The target was a PqqD family protein from Acidobacteriota.

Target sequence: MRPIARTNDLVVKRDTGQLYIEDVVNRKYIFLNPTSAYVWEKCDGKKDESAIAQEMGKDLGVDVSESFVSQIMNNLFAEELLVPEFM

Starting nanobody, numbered sequentially along the chain: QVQLVESGGGLVQAGGSLRLSCAASGFTISNSELWWYRQAPGKEREWVAAIIDANGATWYADSVKGRFTISRDNAKNTVYLQMNSLKPEDTAVYYCNVSQYTSRGRLPNYWGQGTQVTVSA

Nothing was measured here: all structures and effects on binding were computed.

## Trial 1: CDR1 and CDR3

The variant with p.Glu33Tyr, p.Gly105Leu and p.Arg106Leu was predicted to bind less tightly than its parent, the starting nanobody. Binder Glu33 had hydrogen-bonded to the target's Asn33 and Thr35 and rested against its Phe68, while the other two positions only grazed the target. Tyrosine may have been too bulky for that polar spot, but the variant could not be placed reliably.

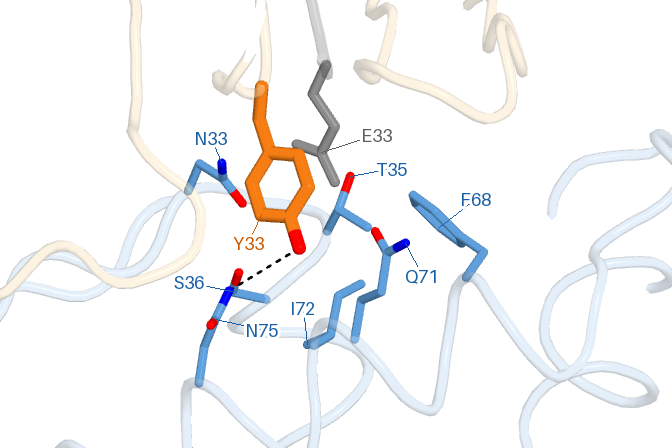
The p.Glu33Tyr change near target Asn33, Thr35 and Phe68, with the old side chain gray, the new one orange and target residues blue. Throughout, dashed lines are the polar contacts of just the one model drawn; the text goes by what most predictions agree on, which may be fewer bonds.

## Trial 2: CDR2 and CDR3

The binder with p.Ile52Tyr, p.Ala57Tyr and p.Ser99Thr underperformed the parent in the prediction. Its Ile52 had packed against target Thr35 and Phe68, and its Ala57 against target Val62; binder Ser99 had only brushed target Asn33. Two aromatic rings could have crowded this surface, though no dependable binding geometry emerged to show it.

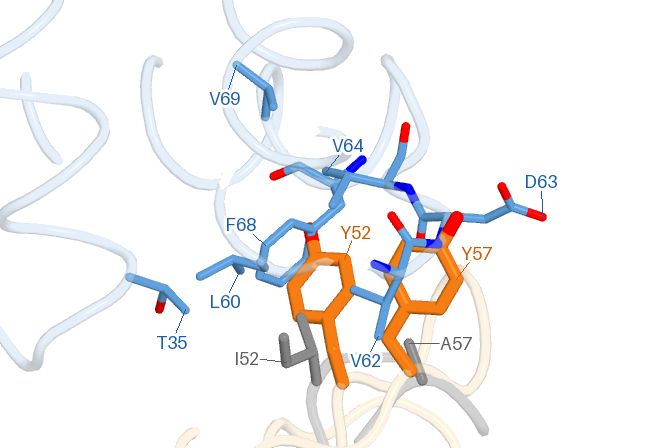
The p.Ile52Tyr and p.Ala57Tyr changes, overlaid on the parent's pose near target Thr35, Val62 and Phe68.

## Trial 3: positions 53, 105 and 109

Versus the parent, the combination of p.Asp53Ser, p.Gly105Ala and p.Asn109Gln was predicted to bind worse. Of the replaced residues, only Asn109 had made a firm contact, with target Phe31. The variant's position on the target was uncertain, and the contacts did not explain the loss.

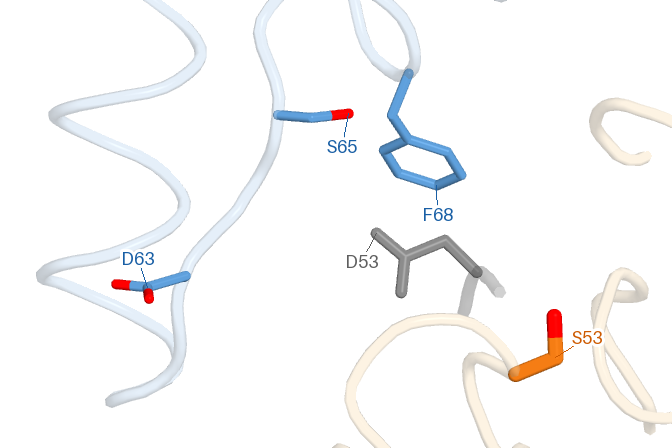
The p.Asp53Ser change near target Asp63, Ser65 and Phe68.

## Trial 4: positions 33, 105 and 107

If p.Glu33Met, p.Gly105Arg and p.Leu107Ala were made, the binder was expected to bind worse. Methionine could not reproduce the carboxylate's hydrogen bonds to target Asn33 and Thr35, and alanine lacked the reach of the leucine that had touched target Asn75. Either might have mattered, but the modelled complex was unreliable.

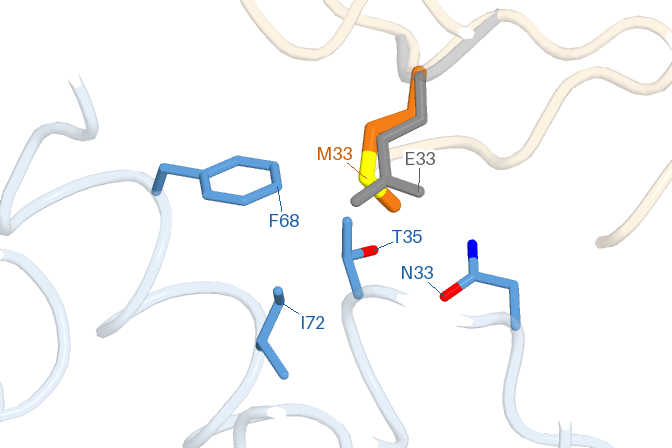
The p.Glu33Met change, overlaid on the parent's pose near target Asn33, Thr35 and Phe68.

## Trial 5: position 108

As for p.Pro108Asp, the binder ended up with better predicted binding, and this variant became the parent. Neither residue held a steady contact with the target, and binder Ile52 even lost its packing against target Phe68. The contacts offered no explanation; removing proline's backbone constraint may have let CDR3 settle differently.

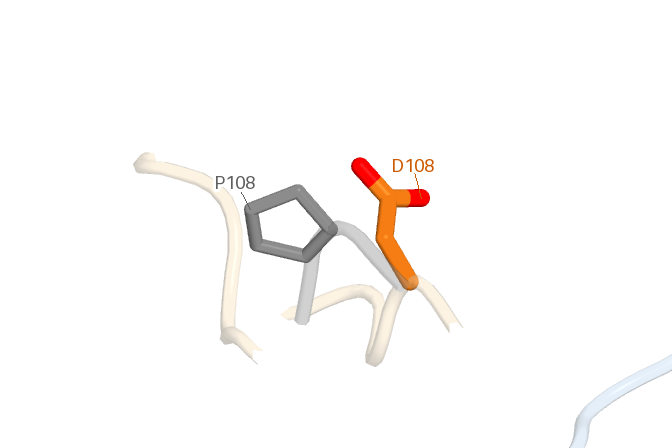
The p.Pro108Asp change, with no target residue close enough to be drawn.

## Trial 6: positions 57 and 59

Once p.Ala57Met and p.Trp59Leu were introduced, the modelled interaction strengthened, and both were carried forward. Methionine kept alanine's contact with target Val62 and also reached Val64 in the same loop. Leucine retained target Leu60 and traded the target's Pro34 for its Val62. Binder Ile52 regained target Phe68, and binder Ser99 packed against target Asn33. The aliphatic pair probably fitted this hydrophobic patch more closely.

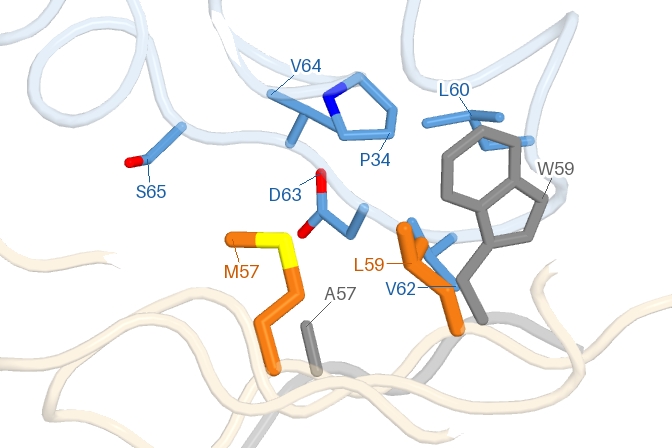
The p.Trp59Leu and p.Ala57Met changes beside target Pro34, Leu60, Val62 and Val64.

## Trial 7: positions 59, 105 and 109

Taken together, p.Leu59Trp, p.Gly105Asn and p.Asn109Asp gave far weaker predicted binding than the parent. They removed the leucine lying against target Leu60 and Val62, enlarged a glycine at the interface's edge and put a charge where the binder had met target Phe31. Without a trustworthy pose, the loss could not be assigned to any one change.

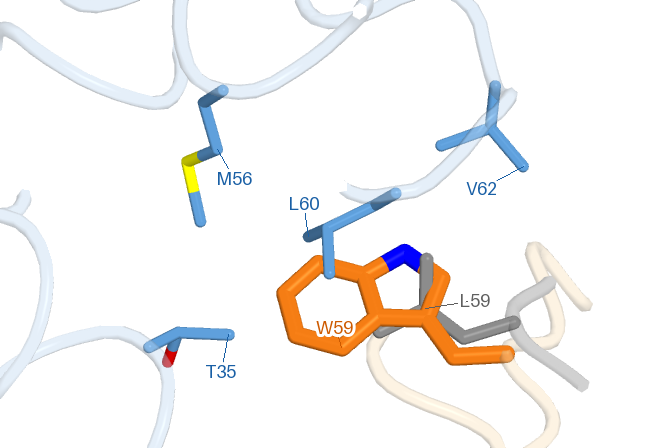
The p.Leu59Trp change near target Thr35, Leu60 and Val62.

## Trial 8: positions 57, 101 and 109

The binder with p.Met57Val, p.Tyr101Asn and p.Asn109Met fell far below the parent in predicted binding. Valine touched target Val62 but no longer Val64, and asparagine only skimmed target Asn75, against which the tyrosine had packed. The new methionine kept the contact with target Phe31. Binder Ile52, Arg106 and Leu107 also lost contacts, suggesting that the shorter side chains loosened the interface more widely.

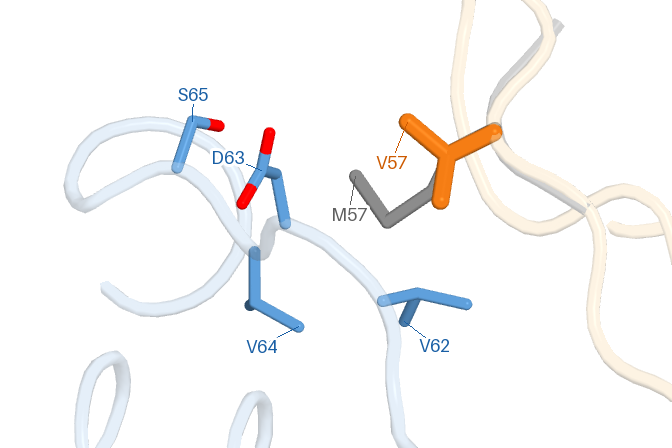
The p.Met57Val change beside target Val62 and Val64.

## Trial 9: three tyrosines

Versus the parent, the variant with p.Glu33Tyr, p.Leu107Tyr and p.Asn109Tyr was computed to bind far worse. Binder Glu33 had supplied hydrogen bonds to target Asn33 and Thr35, Leu107 had nestled against target Phe31, Leu32 and Asn33, and binder Asn109 had shared that phenylalanine. There may have been too little room for the rings, although no convincing complex was obtained.

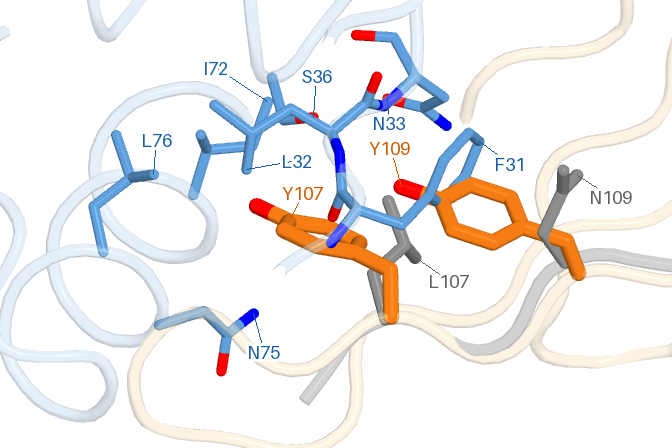
The p.Leu107Tyr and p.Asn109Tyr changes, overlaid on the parent's pose near target Phe31, Leu32 and Asn33.

## Trial 10: positions 55, 102 and 106

If p.Asn55Gly, p.Thr102Asn and p.Arg106His were made, the binder was expected to bind better, so all three entered the parent. Binder positions 55 and 102 had no lasting target contact before or after. Arg106 had made a backbone hydrogen bond with target Glu79; histidine both hydrogen-bonded to that helical residue and packed against it.

Binder Glu33 also drew closer to target Asn33 and Thr35, while binder Trp35 lost target Thr35 and binder Tyr37 lost its bond to target Gln18. The gain belonged to the changes as a set.

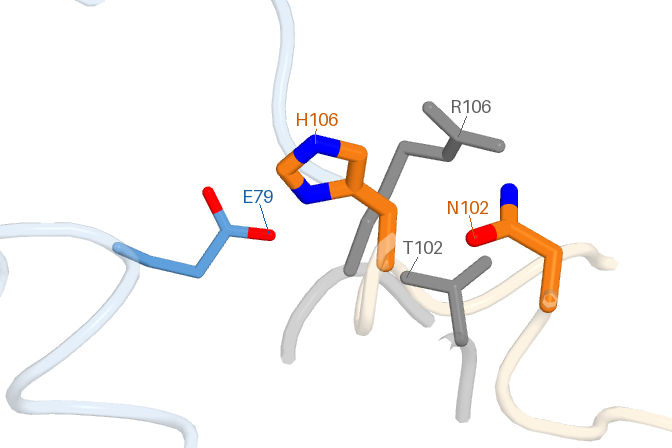
The p.Arg106His and p.Thr102Asn changes, shown with target Glu79.

## Trial 11: positions 57, 59 and 108

As for p.Met57Ala, p.Leu59Trp and p.Asp108Glu, the binder ended up with far worse predicted binding. Alanine touched target Val62 instead of Val64, tryptophan swapped target Val62 for Pro34, and glutamate made no steady contact. Hydrogen bonds from binder Glu33 and Tyr37 to the target's backbone also disappeared. Mirroring trial 6, this supported methionine and leucine as a pair.

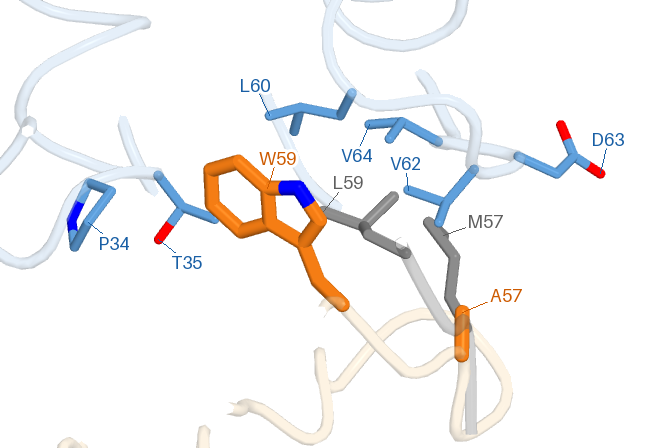
The p.Leu59Trp and p.Met57Ala changes beside target Pro34, Leu60, Val62 and Val64.

## Trial 12: positions 35 and 108

Once p.Trp35Leu and p.Asp108Phe were introduced, the predicted interaction weakened. Leucine still met target Pro34, and phenylalanine, like aspartate, only grazed target Phe31. The losses lay elsewhere: hydrogen bonds from binder Tyr101 to target Asn75 and from binder Asn109 to target Gln18. The changes may have disturbed CDR3 indirectly.

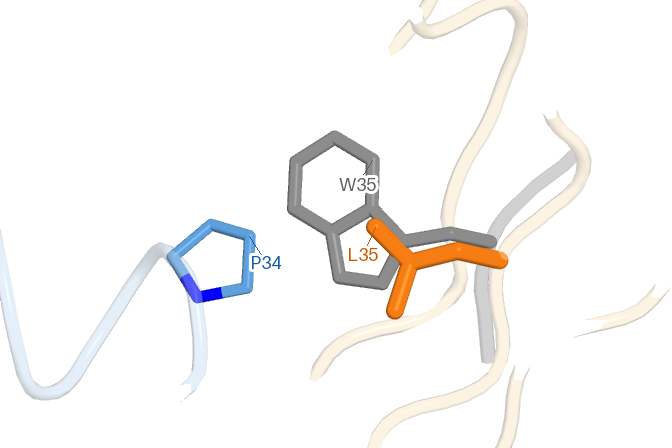
The p.Trp35Leu change beside target Pro34.

## Trial 13: positions 56 and 106

Taken together, p.Gly56Asp and p.His106Arg were predicted to leave binding about as tight as the parent's, and neither was kept. Binder position 56 stayed clear of the target. Arginine formed a salt bridge with target Glu79 but also approached the positively charged target Lys28, so attraction and repulsion may have cancelled. This also cautioned against crediting histidine alone for trial 10.

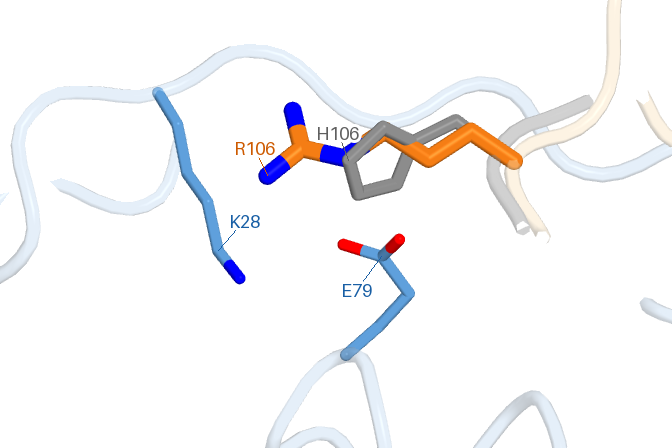
The p.His106Arg change with target Lys28 and Glu79.

## Trial 14: positions 108 and 109

The binder with p.Asp108Glu and p.Asn109Gly roughly matched the parent in predicted binding, and the parent was retained. Glutamate remained peripheral. Glycine gave up asparagine's hydrogen bonds to target Gln18 and Tyr20 and most of its contact with target Phe31. Binder Tyr101 lost its bond to target Ser36, while binder Trp111 gained packing against target Thr16. The asparagine's bonds thus appeared dispensable, or were compensated for.

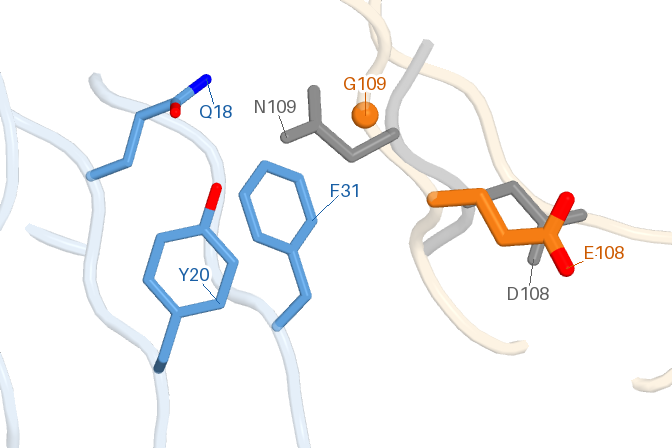
The p.Asn109Gly and p.Asp108Glu changes near target Gln18, Tyr20 and Phe31.

## Trial 15: positions 99 and 108

Versus the parent, the pairing of p.Ser99Asp and p.Asp108Gly was modelled to bind far worse. Aspartate kept serine's hydrogen bond to target Asn33 but not its packing, and glycine made no steady contact. The binder shifted, gaining contacts through its Trp35 and Tyr37 but losing hydrogen bonds to the backbone of target Thr35 and Thr16. A charge within the interface or a more flexible CDR3 could have been responsible.

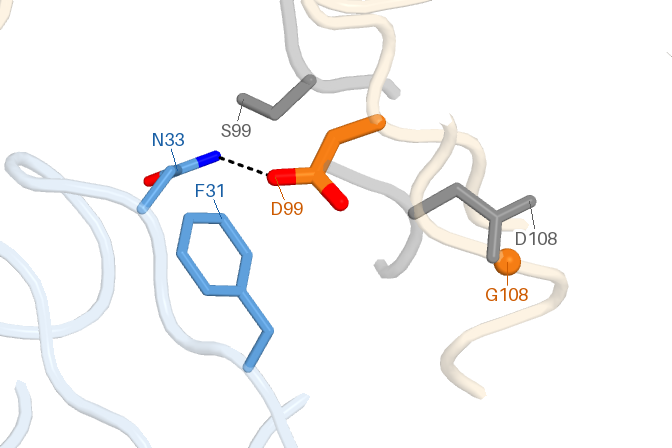
The p.Ser99Asp and p.Asp108Gly changes near target Phe31 and Asn33.

## Trial 16: positions 35 and 109

If p.Trp35Met and p.Asn109Leu were made, the binder was expected to bind far worse. The tryptophan had rested on target Pro34, and leucine could not make asparagine's bonds to target Gln18 and Tyr20. Since glycine had been tolerated without those bonds, leucine's bulk or the missing tryptophan seemed likelier causes, though the pose was too uncertain to tell.

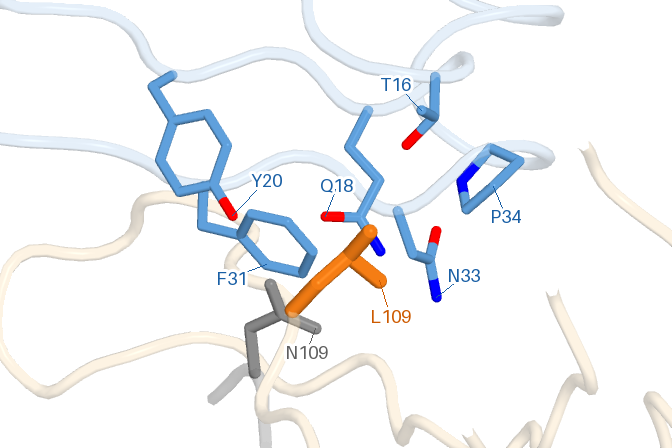
The p.Asn109Leu change, overlaid on the parent's pose near target Gln18, Tyr20 and Phe31.

## Trial 17: positions 97 and 101

As for p.Asn97Thr and p.Tyr101Val, the binder ended up with far poorer predicted binding and no reliable placement. Its Asn97 had hydrogen-bonded to target Gln18, while its Tyr101 had bonded to target Ser36 and Asn75 and packed against the latter. Threonine may have been too short, and valine had neither tyrosine's reach nor its hydroxyl.

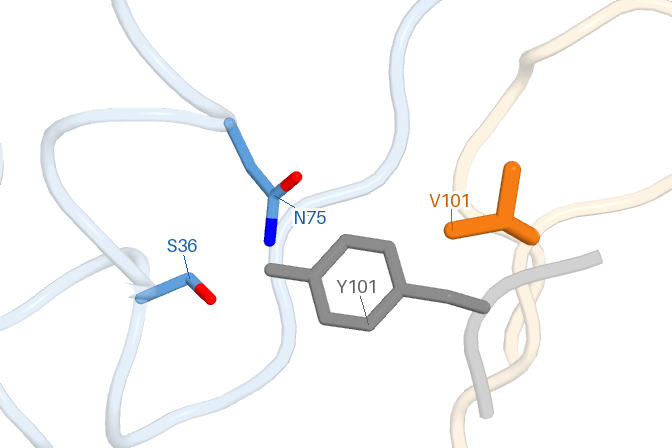
The p.Tyr101Val change, overlaid on the parent's pose near target Ser36 and Asn75.

## The resulting design

The best design came from trial 10 and carried p.Asn55Gly, p.Ala57Met, p.Trp59Leu, p.Thr102Asn, p.Arg106His and p.Pro108Asp. It was predicted to bind far better than the starting nanobody, with a confidently modelled interface.

Final sequence: QVQLVESGGGLVQAGGSLRLSCAASGFTISNSELWWYRQAPGKEREWVAAIIDAGGMTLYADSVKGRFTISRDNAKNTVYLQMNSLKPEDTAVYYCNVSQYNSRGHLDNYWGQGTQVTVSA

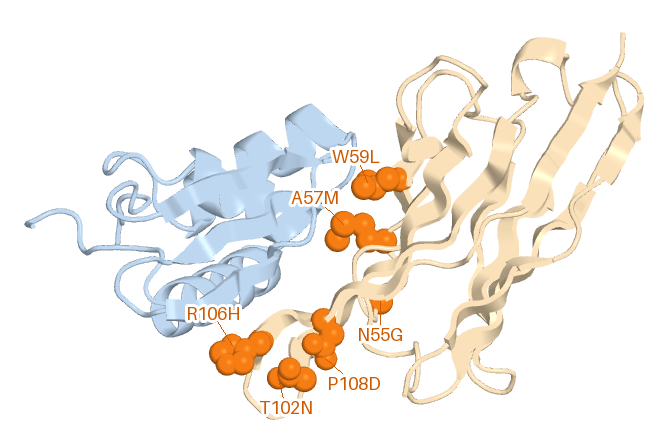
The final complex, with the target pale blue, the binder pale orange and the side chains that differ from the start as orange spheres.

The predictions favored an aliphatic pair, binder Met57 and Leu59, over the hydrophobic patch formed by target Leu60, Val62 and Val64. They also favored keeping binder Trp35 against target Pro34, Ile52 against target Thr35, and Leu107 against target Phe31, Leu32 and Asn33.

The target's polar sites were best served by hydrogen-bonding partners: binder Glu33 for target Thr35, Ser99 for target Asn33, Asn97 for target Gln18, and Tyr101 for target Ser36 and Asn75. Histidine or arginine at binder position 106 suited target Glu79. At binder position 108, aspartate was preferred to proline despite making little contact, and at 109 asparagine or glycine was tolerated.

The predictions argued against added aromatic bulk at snug contacts, shorter side chains at binder positions 57 and 101, and replacement of binder Glu33, Trp35 or Gly105. These cautions all came from combined changes, so each remained less certain for any single position.